# A minibinder at the surface of a DUF5017 protein

The starting design was a 74-residue helical minibinder, set against a loop-rich surface of a DUF5017 domain-containing protein from Sphingobacteriaceae.

Target: MNTYFKYYLMLISVFLFSCEKYQIDDPALEVTADKTTVKAGESVTFKFEGSPQMLSFYSGEFLKDYNYVTNSRALKNCYLSFSSATVAAIRQLNQLSVLVSADFDGKYAIDNIKAATWVDITRRFTLAASTTVTPSTEVDIMDLAVTGKPLYLAFRYITRPQTEFLAANDWNITAVLLKSKFDDAEVTLMDYGSGSNFSVFSYGNKQAGRSLVNTTTIQFKGNATAEIKEEYTEDWGISRAIYINPNDLGKDKATALKLFREAKKESYTYTYSKAGTYTATFVAETNNVYGNKKVVKQIEITVTN

Starting binder: MDDDDDEYDYEFDDPEFKKWSKKMEEVKKELDEKFGGESNNPENPKNPEYKKIYKKYQKAYYKRLKLYKKLKKQ

Computed backbone of the complex, before any changes:
């Protein structure tokens, strides 16, 4: 073995040893809690040993649970509610239907709407019988869900010839809400309040602007009585796509305790508001040219009433 | 025929007025029971049985309206 080969082997050995040192190391993190049993509304203080680049926290509460960063949540229910009222106490009967489709193609034109399959769920609800604003009740519509497909909600307002079937009544729909309930939490899947969740589409010889969607209300009105009150018409107040499959909730999200450019985090104080058993999870991360490394530390917290 | 003065939503404490109010509710229930999931079906107006029952509602409606106008003037 010549002298240059010795130096080459030493160089390779140093480089190989240096390469092992250049591998990403696990972040050093130790976490302790000042107590692991607390009353709801009392604080827990976590103390940190180590100086990770990034530190994240999952409280173990709904939507903050580390077990659901890779796993989907199963939807168990989908509750629909709304309120309705008529403008007159007594006029044409049977004008309003509540319909759901799992096969509407999402092209908002009357021909596409009428080509879809709509399940009539009107009888599941309490509708207005007068000018008094009437809550619909809260009804689970999960039975109508089709895996991998959105649902569409429709209010169909029909007007029959007003001489034979009496004058059309005006209908107002308010407070449309779709939510999923879990043990001690609720998730809003859709509400009316954004103003972009519903649109109105008409079939037949319908006067423009008689039916509309505003910031609070889906308003349905029949044709005025003068010229075209005998026309059969339909107005369809139709929702955007509603995603109610397990993936619609997305992954649970951390609270960022320390970002890359922030000072070392020494402690964190958190308050649980509801009794239960929670797995508090701390995720320490380190990035370099070789990749990303994580260390996960978990502490079970028992919260009493 | 129907204008703002024909919107009648006050419930008079008159026995005959209440009789026709009750008849209207009974006919609404009859339509729902016989045509339940199809009560809002666009083809129901063409069904002779649906029309026959709906005419009972119209009759009660106009009987009650006549009483409403009479009682409102008092």
């Amino acid at each position: 073995m010549n002298t240059y080969f010795k130096y080459y082997l030493m160089l390779i050995s140093v480089f190989l040893f240096s390469c092992e040192k250049y591998q990403i190391d696990d972040p050093a993190l130790e976490v302790t809690a000042d107590k692991t049993t607390v009353k709801a509304g009392e604080s827990v203080t976590f103390k940190f040993e180590g100086s990770p680049q990034m530190l994240s926290f999952y409280s173990g509460e709904f939507l903050k649970d580390y077990n659901y960063v890779t796993n989907s949540r199963a939807l168990k229910n989908c509750y629909l509610s709304f309120s309705s009222a008529t403008v007159a106490a007594i006029r044409q009967l049977n004008q309003l239907s509540v319909l759901v489709s799992a096969d509407f193609d999402g092209k908002y034109a009357i021909d596409n709407i009428k080509a879809a399959t709509w399940v009539d769920i009107t009888r599941r609800f309490t509708l207005a019988a007068s000018t008094t604003v009437t809550p619909s009740t809260e009804v689970d519509i999960m039975d109508l869900a089709v895996t991998g497909k959105p649902l569409y909600l429709a209010f169909r307002y029909i007007t029959r010839p007003q001489t034979e079937f009496l004058a059309a009544n005006d209908w107002n729909i308010t407070a449309v809400l779709l939510k999923s309930k879990f043990d001690d939490a609720e998730v809003t899947l859709m509400d009316y309040g954004s103003g972009s969740n519903f649109s109105v589409f008409s079939y037949g010889n319908k006067q423009a602007g008689r039916s509309l969607v505003n910031t609070t209300t889906i308003q349905f009105k029949g044709n005025a009585t003068a010229e075209i009150k005998e026309e059969y018409t339909e107005d369809w107040g139709i929702s955007r796509a509603i995603y109610i499959n397990p993936n619609d909730l997305g992954k649970d999200k951390a609270t960022a305790l320390k970002l890359f450019r922030e000072a070392k985090k020494e402690s964190y104080t958190y308050t649980y508001s509801k009794a239960g058993t929670y797995t508090a999870t701390f995720v320490a991360e380190t990035n370099n040219v070789y990749g990303n490394k994580k260390v996960v530390k978990q502490i079970e917290i028992t919260v009493t009433n | 025929m129907d204008d703002d003065d024909d919107e009648y939503d006050y419930e008079f404490d008159d026995p005959e007025f209440k009789k026709w109010s009750k008849k209207m509710e009974e006919v609404k229930k009859e339509l729902d029971e016989k045509f339940g999931g199809e009560s809002n079906n666009p083809e129901n107006p063409k069904n002779p049985e649906y029309k026959k029952i709906y005419k009972k509602y119209q009759k009660a409606y106009y009987k009650r309206l006549k009483l409403y106008k009479k009682l409102k003037k008092q």

Every structure and binding change here was computed by a predictive model, not measured.

The binder's fourth helix laid tyrosines Y50, Y54, Y57, Y61 and Y62 across the target's I90, L93, N94, F165 and L166, while its K51 formed a salt bridge with target E164. From a binder loop, N40 hydrogen-bonded to target L96, S97 and R156. In the first two helices, D9 rested on target A89 and K28 on target L93. All mutations were in the binder.

## The tyrosine face and its flanks

The first candidate combined E7D, Y50N and Y57I. Judged against the starting design, its predicted hold was far looser. Y50 had met target N94 and F165, Y57 had covered target L93 and L166, and E7 had no steady partner. The model could not place this variant reliably, plausibly because the smaller side chains could not replace the rings.

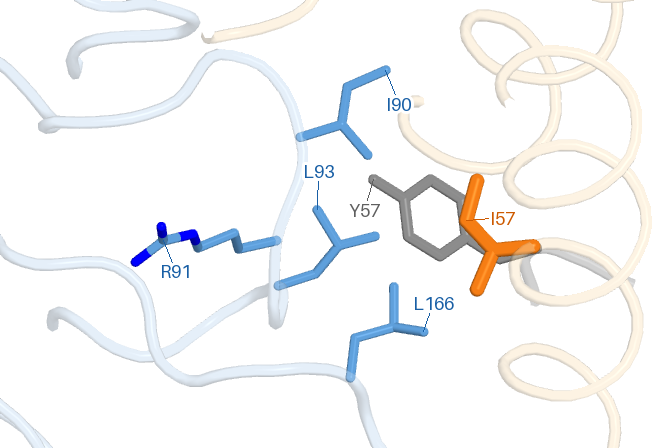
Y57I near target I90, R91, L93 and L166, with the old side chain gray, the new one orange and the target's residues blue. The close-ups each come from a single predicted structure, whose polar contacts are dashed; the text follows the consensus of the predictions, so the two can differ.

Next came K28W with R64W. By the model's reckoning, this was a weaker binder than the start. W28 still lay against target L93, and W64 settled on target A89, while binder D9 lost its contact there. The tryptophan may have displaced a useful neighbor.

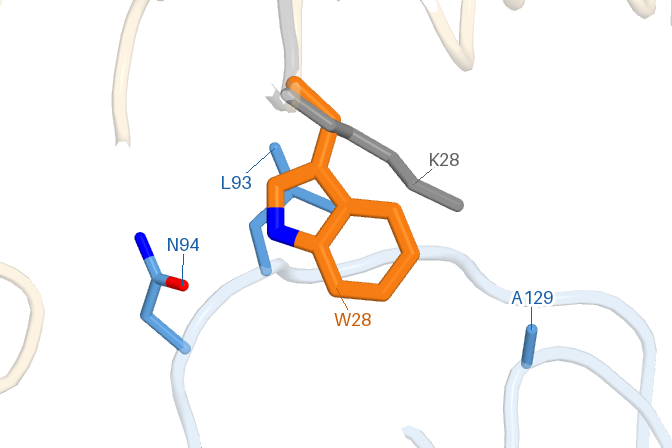
K28W beside target L93, N94 and A129.

Pairing E7Y with D9V lost predicted affinity. Y7 only grazed target A88 and A89, and V9 gave up the aspartate's contact with A89. Extra hydrophobic surface apparently offered little without something to rest on.

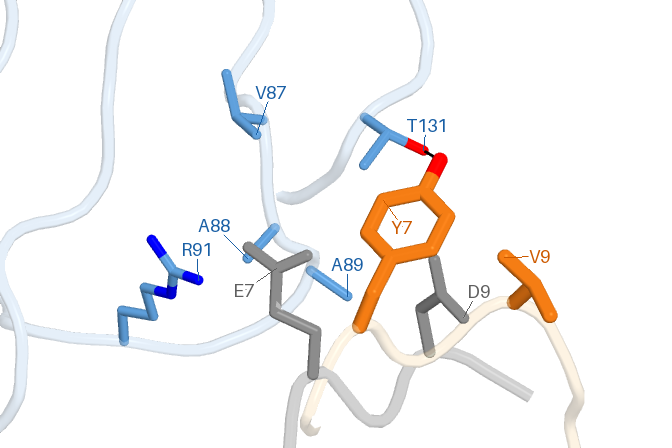
E7Y and D9V near target V87, A88 and A89.

With G36W, Y57V and Y61R, computed binding strength seemed far lower than for the start. G36 had scarcely reached target R123, but the tyrosines had covered target I90, L93 and L166. No dependable binding arrangement emerged; a short valine and a charged arginine probably suited that hydrophobic patch poorly.

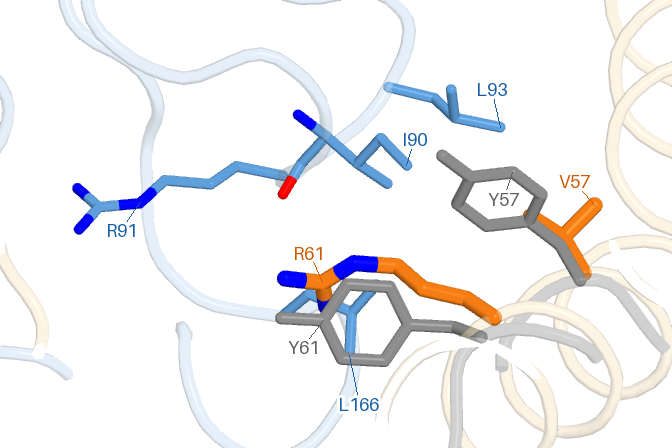
Y61R and Y57V, laid onto the earlier design's pose, with target I90, R91, L93 and L166.

## Around target N94 and E164

Another candidate carried D6K, S39L and Q58R. Against the starting design, its modelled hold was firmer, and it became the best design so far. L39 exchanged serine's backbone hydrogen bond to target R160 for packing against target N94. R58 kept glutamine's contacts with target L166 and the E164 backbone, while K6 merely brushed target A88. Leucine's packing or a positive charge near E164 may have helped, but neither was tested alone.

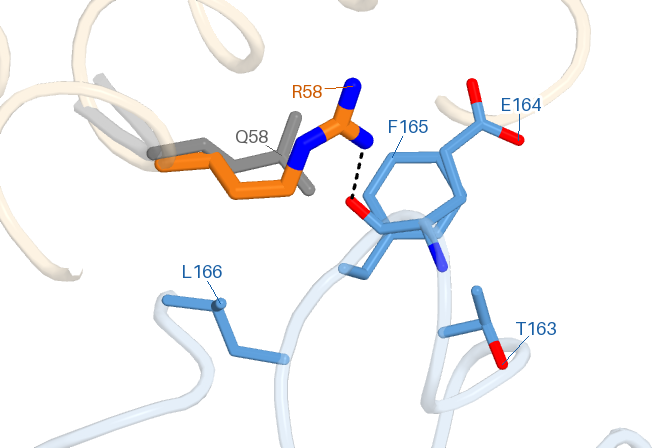
Q58R with target T163, E164, F165 and L166.

Onto that design went K51V, R58P and Y61A, which the model reckoned a weaker binder. The salt bridge and backbone hydrogen bond to target E164 disappeared, and A61 hardly reached target L166. Proline may also have strained the helix. New contacts near the binder's N-terminus evidently did not compensate.

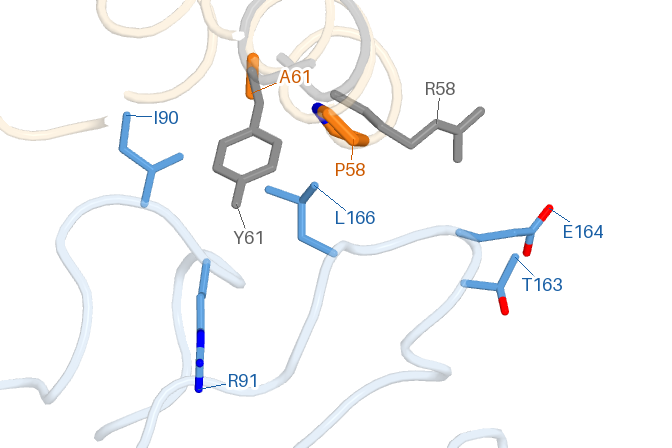
R58P and Y61A near target I90, R91, E164 and L166.

The L31V, G36Y and K51M candidate lost predicted affinity. Position 31 stayed marginal, while Y36 gained hydrogen bonds to target D120 and T122 and lay against R123. However, M51 could not form the salt bridge to target E164, binder D32 lost its bridge to target R123, and Y50 lost its hydrogen bond to target N94. Those losses may have outweighed the additions.

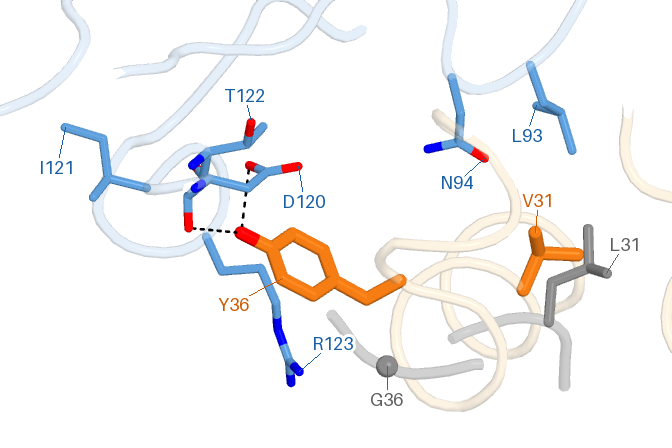
G36Y and L31V with target N94, D120, T122 and R123.

For N40D with K51R, expected binding strength seemed about level with the best design so far, and neither mutation was kept. R51 preserved the bridge to target E164. D40 gained one to target R156, but lost the hydrogen bond to target L96 and sat near the target's similarly charged D120. The effects may have cancelled.

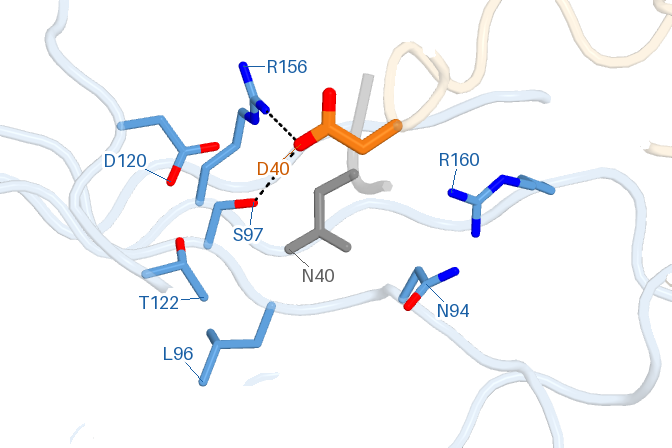
N40D among target L96, S97, D120 and R156.

## The surface from target R91 to F165

Then came D32E and P45D. Judged against the best design so far, the predicted hold was firmer, and both were carried forward. The contacts did not explain why: E32 lost the salt bridge to target R123, and D45 touched target R160 and F165 as proline had. A negative charge near R160 may have helped, though no salt bridge appeared.

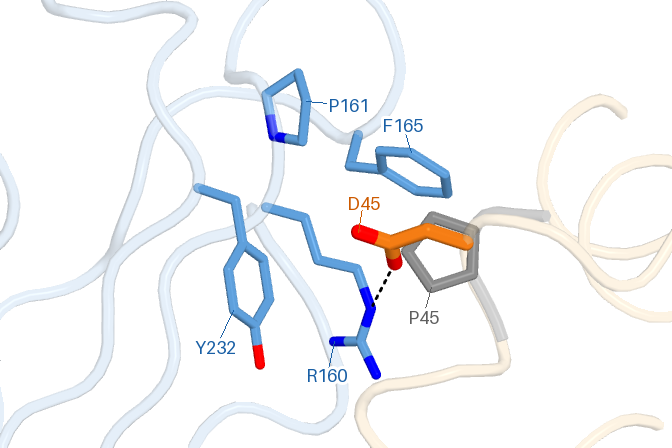
P45D beside target R160, P161, F165 and Y232.

Adding K6R, L39Y and K51F made, by the model's reckoning, a weaker binder. R6 formed a salt bridge with target D170 but approached the target's positive R91. Y39 kept contact with target N94 and reached R123. F51 lay against target E164 and F165 without the salt bridge, and binder Y50 came off F165. Repulsion and the lost contacts were both plausible costs.

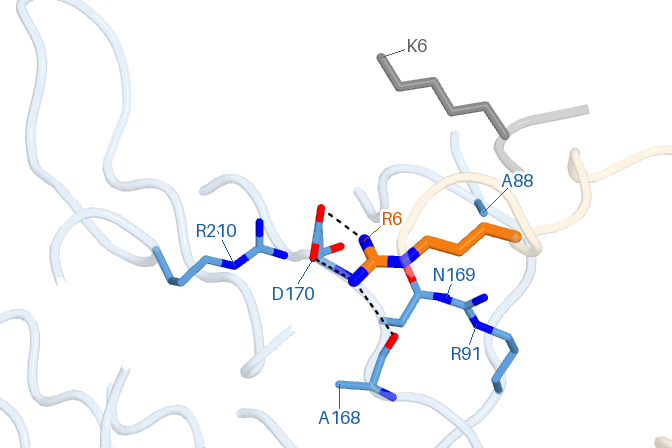
K6R near target A88, R91 and D170, with the old binder laid onto the new pose.

The K28I, Y50A and Y61A candidate lost a great deal of predicted affinity. I28 still met target L93, but A50 no longer engaged target N94 or F165, and A61 only skimmed target I90 and L166. Binder K51, Y54 and R58 also lost polar contacts, suggesting that the tyrosines helped seat the whole helix.

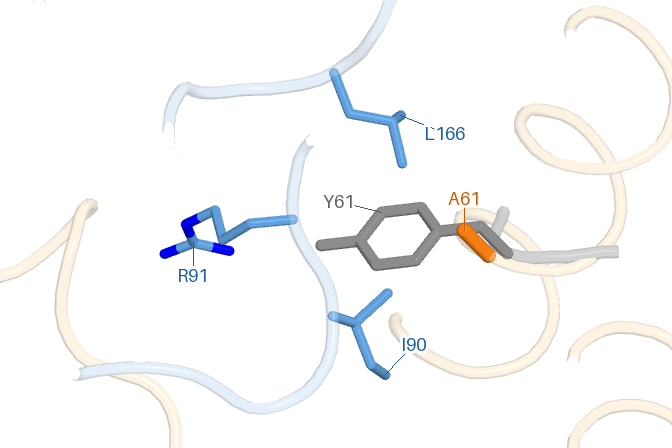
Y61A with target I90, R91 and L166.

With Y57E and R58Y, computed binding strength seemed far lower than for the best design so far. E57 lost target L166 and the hydrogen bond to the R91 backbone. The binder shifted: Y58 lay on target L93 and F165, while binder D9, K28 and L39 lost their packing. Perhaps a charge on the hydrophobic face, with a new ring beside it, favored a poorer alignment.

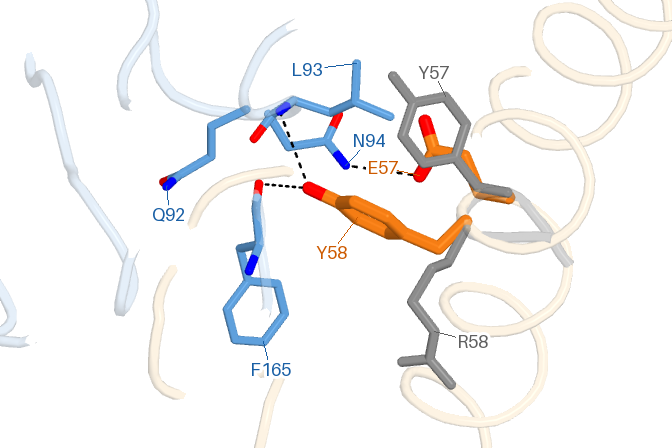
R58Y and Y57E near target L93, N94 and F165, with the old binder laid onto the new pose.

## The edges near target A89, R123 and Y232

Next were D9R and L39Y. Against the best design so far, the modelled hold was looser. R9 left target A89, and Y39 lay against target R123 instead of N94. Binder Y50 lost its packing on target F165, as in the other L39Y candidate, hinting that the larger ring disturbed its surroundings.

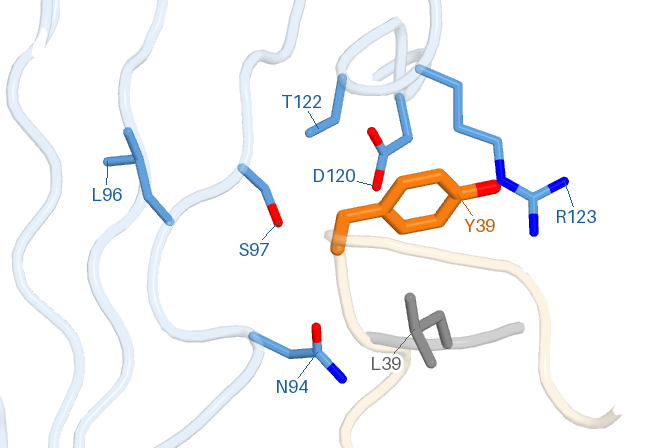
L39Y near target N94, D120 and R123, with the old binder laid onto the new pose.

The model reckoned D9E, G37A and P42I about as good a binder as the best design so far, which stayed unchanged. E9 retained target A89 and added hydrogen bonds to target T131. A37 remained peripheral, and I42 kept target Y232 but lost R156. The new hydrogen bonds may have gained little over bonds to water, or been offset by that loss.

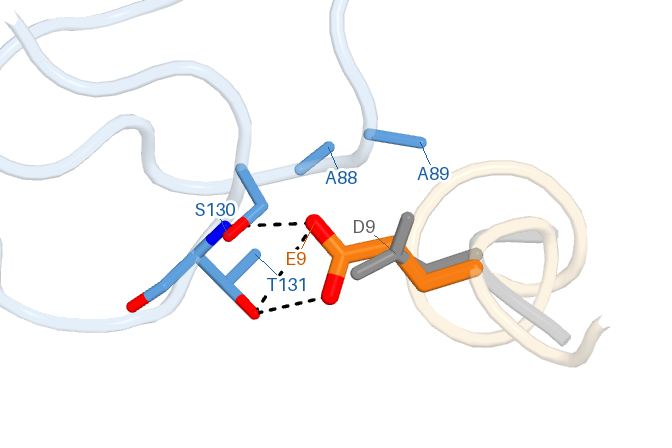
D9E with target A88, A89, S130 and T131.

The G36Q, D45Q and Y50V candidate lost predicted affinity. Q36 made a backbone hydrogen bond to target R123, but Q45 moved from target R160 and F165 to Y232. V50 lost the hydrogen bond to target N94 and scarcely reached F165. Uncovering F165 was a likely cost.

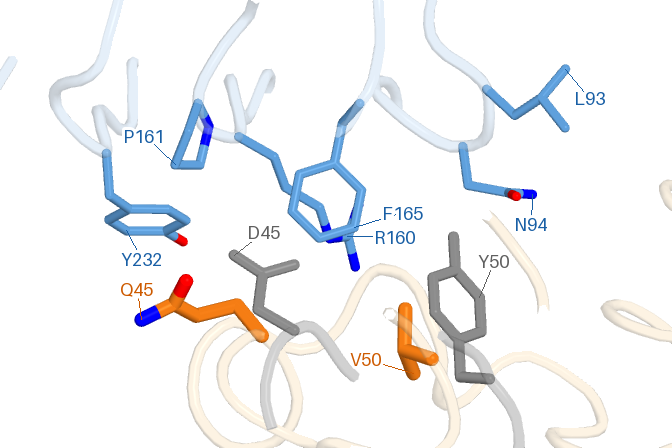
D45Q and Y50V near target N94, R160, F165 and Y232.

## The whole interface

The best design overall carried D6K, D32E, S39L, P45D and Q58R. It was predicted to bind far better than the start, with a confidently modelled interface.

Final binder: MDDDDKEYDYEFDDPEFKKWSKKMEEVKKELEEKFGGELNNPENDKNPEYKKIYKKYRKAYYKRLKLYKKLKKQ

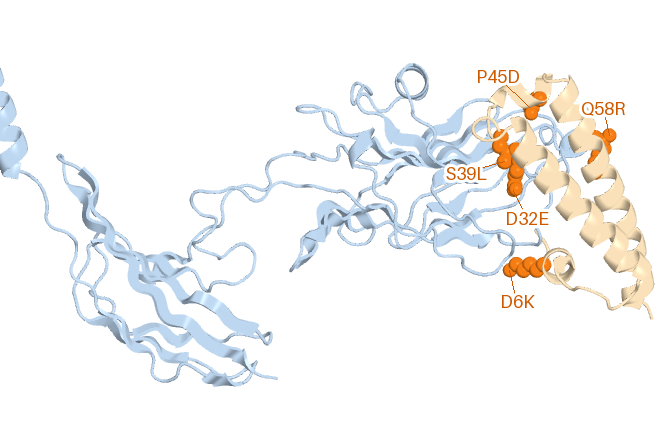
The final complex, with the target pale blue, the binder pale orange and the side chains that differ from the start as orange spheres.

So what did this target want? The predictions favored an aromatic helix face, with binder Y50, Y54, Y57, Y61 and Y62 over target L93, F165 and L166. Tyrosine can cover such hydrophobic side chains while hydrogen-bonding to the surrounding loops. Every candidate that replaced Y50, Y57 or Y61 fared worse, although each carried other mutations too.

Around that face, the predictions favored lysine or arginine at binder position 51 for target E164, arginine at 58, leucine at 39, a hydrogen-bonding asparagine or aspartate at 40, aspartate at 45 near target R160, and an acidic residue at 9 against target A89. They disfavored combinations with hydrophobic residues at 51, proline or tyrosine at 58, tyrosine at 39, or replacements for K28 or G36. No mutation was tested alone, so these preferences remained inferences, but new contacts at the edges never made up for stripping the tyrosine face.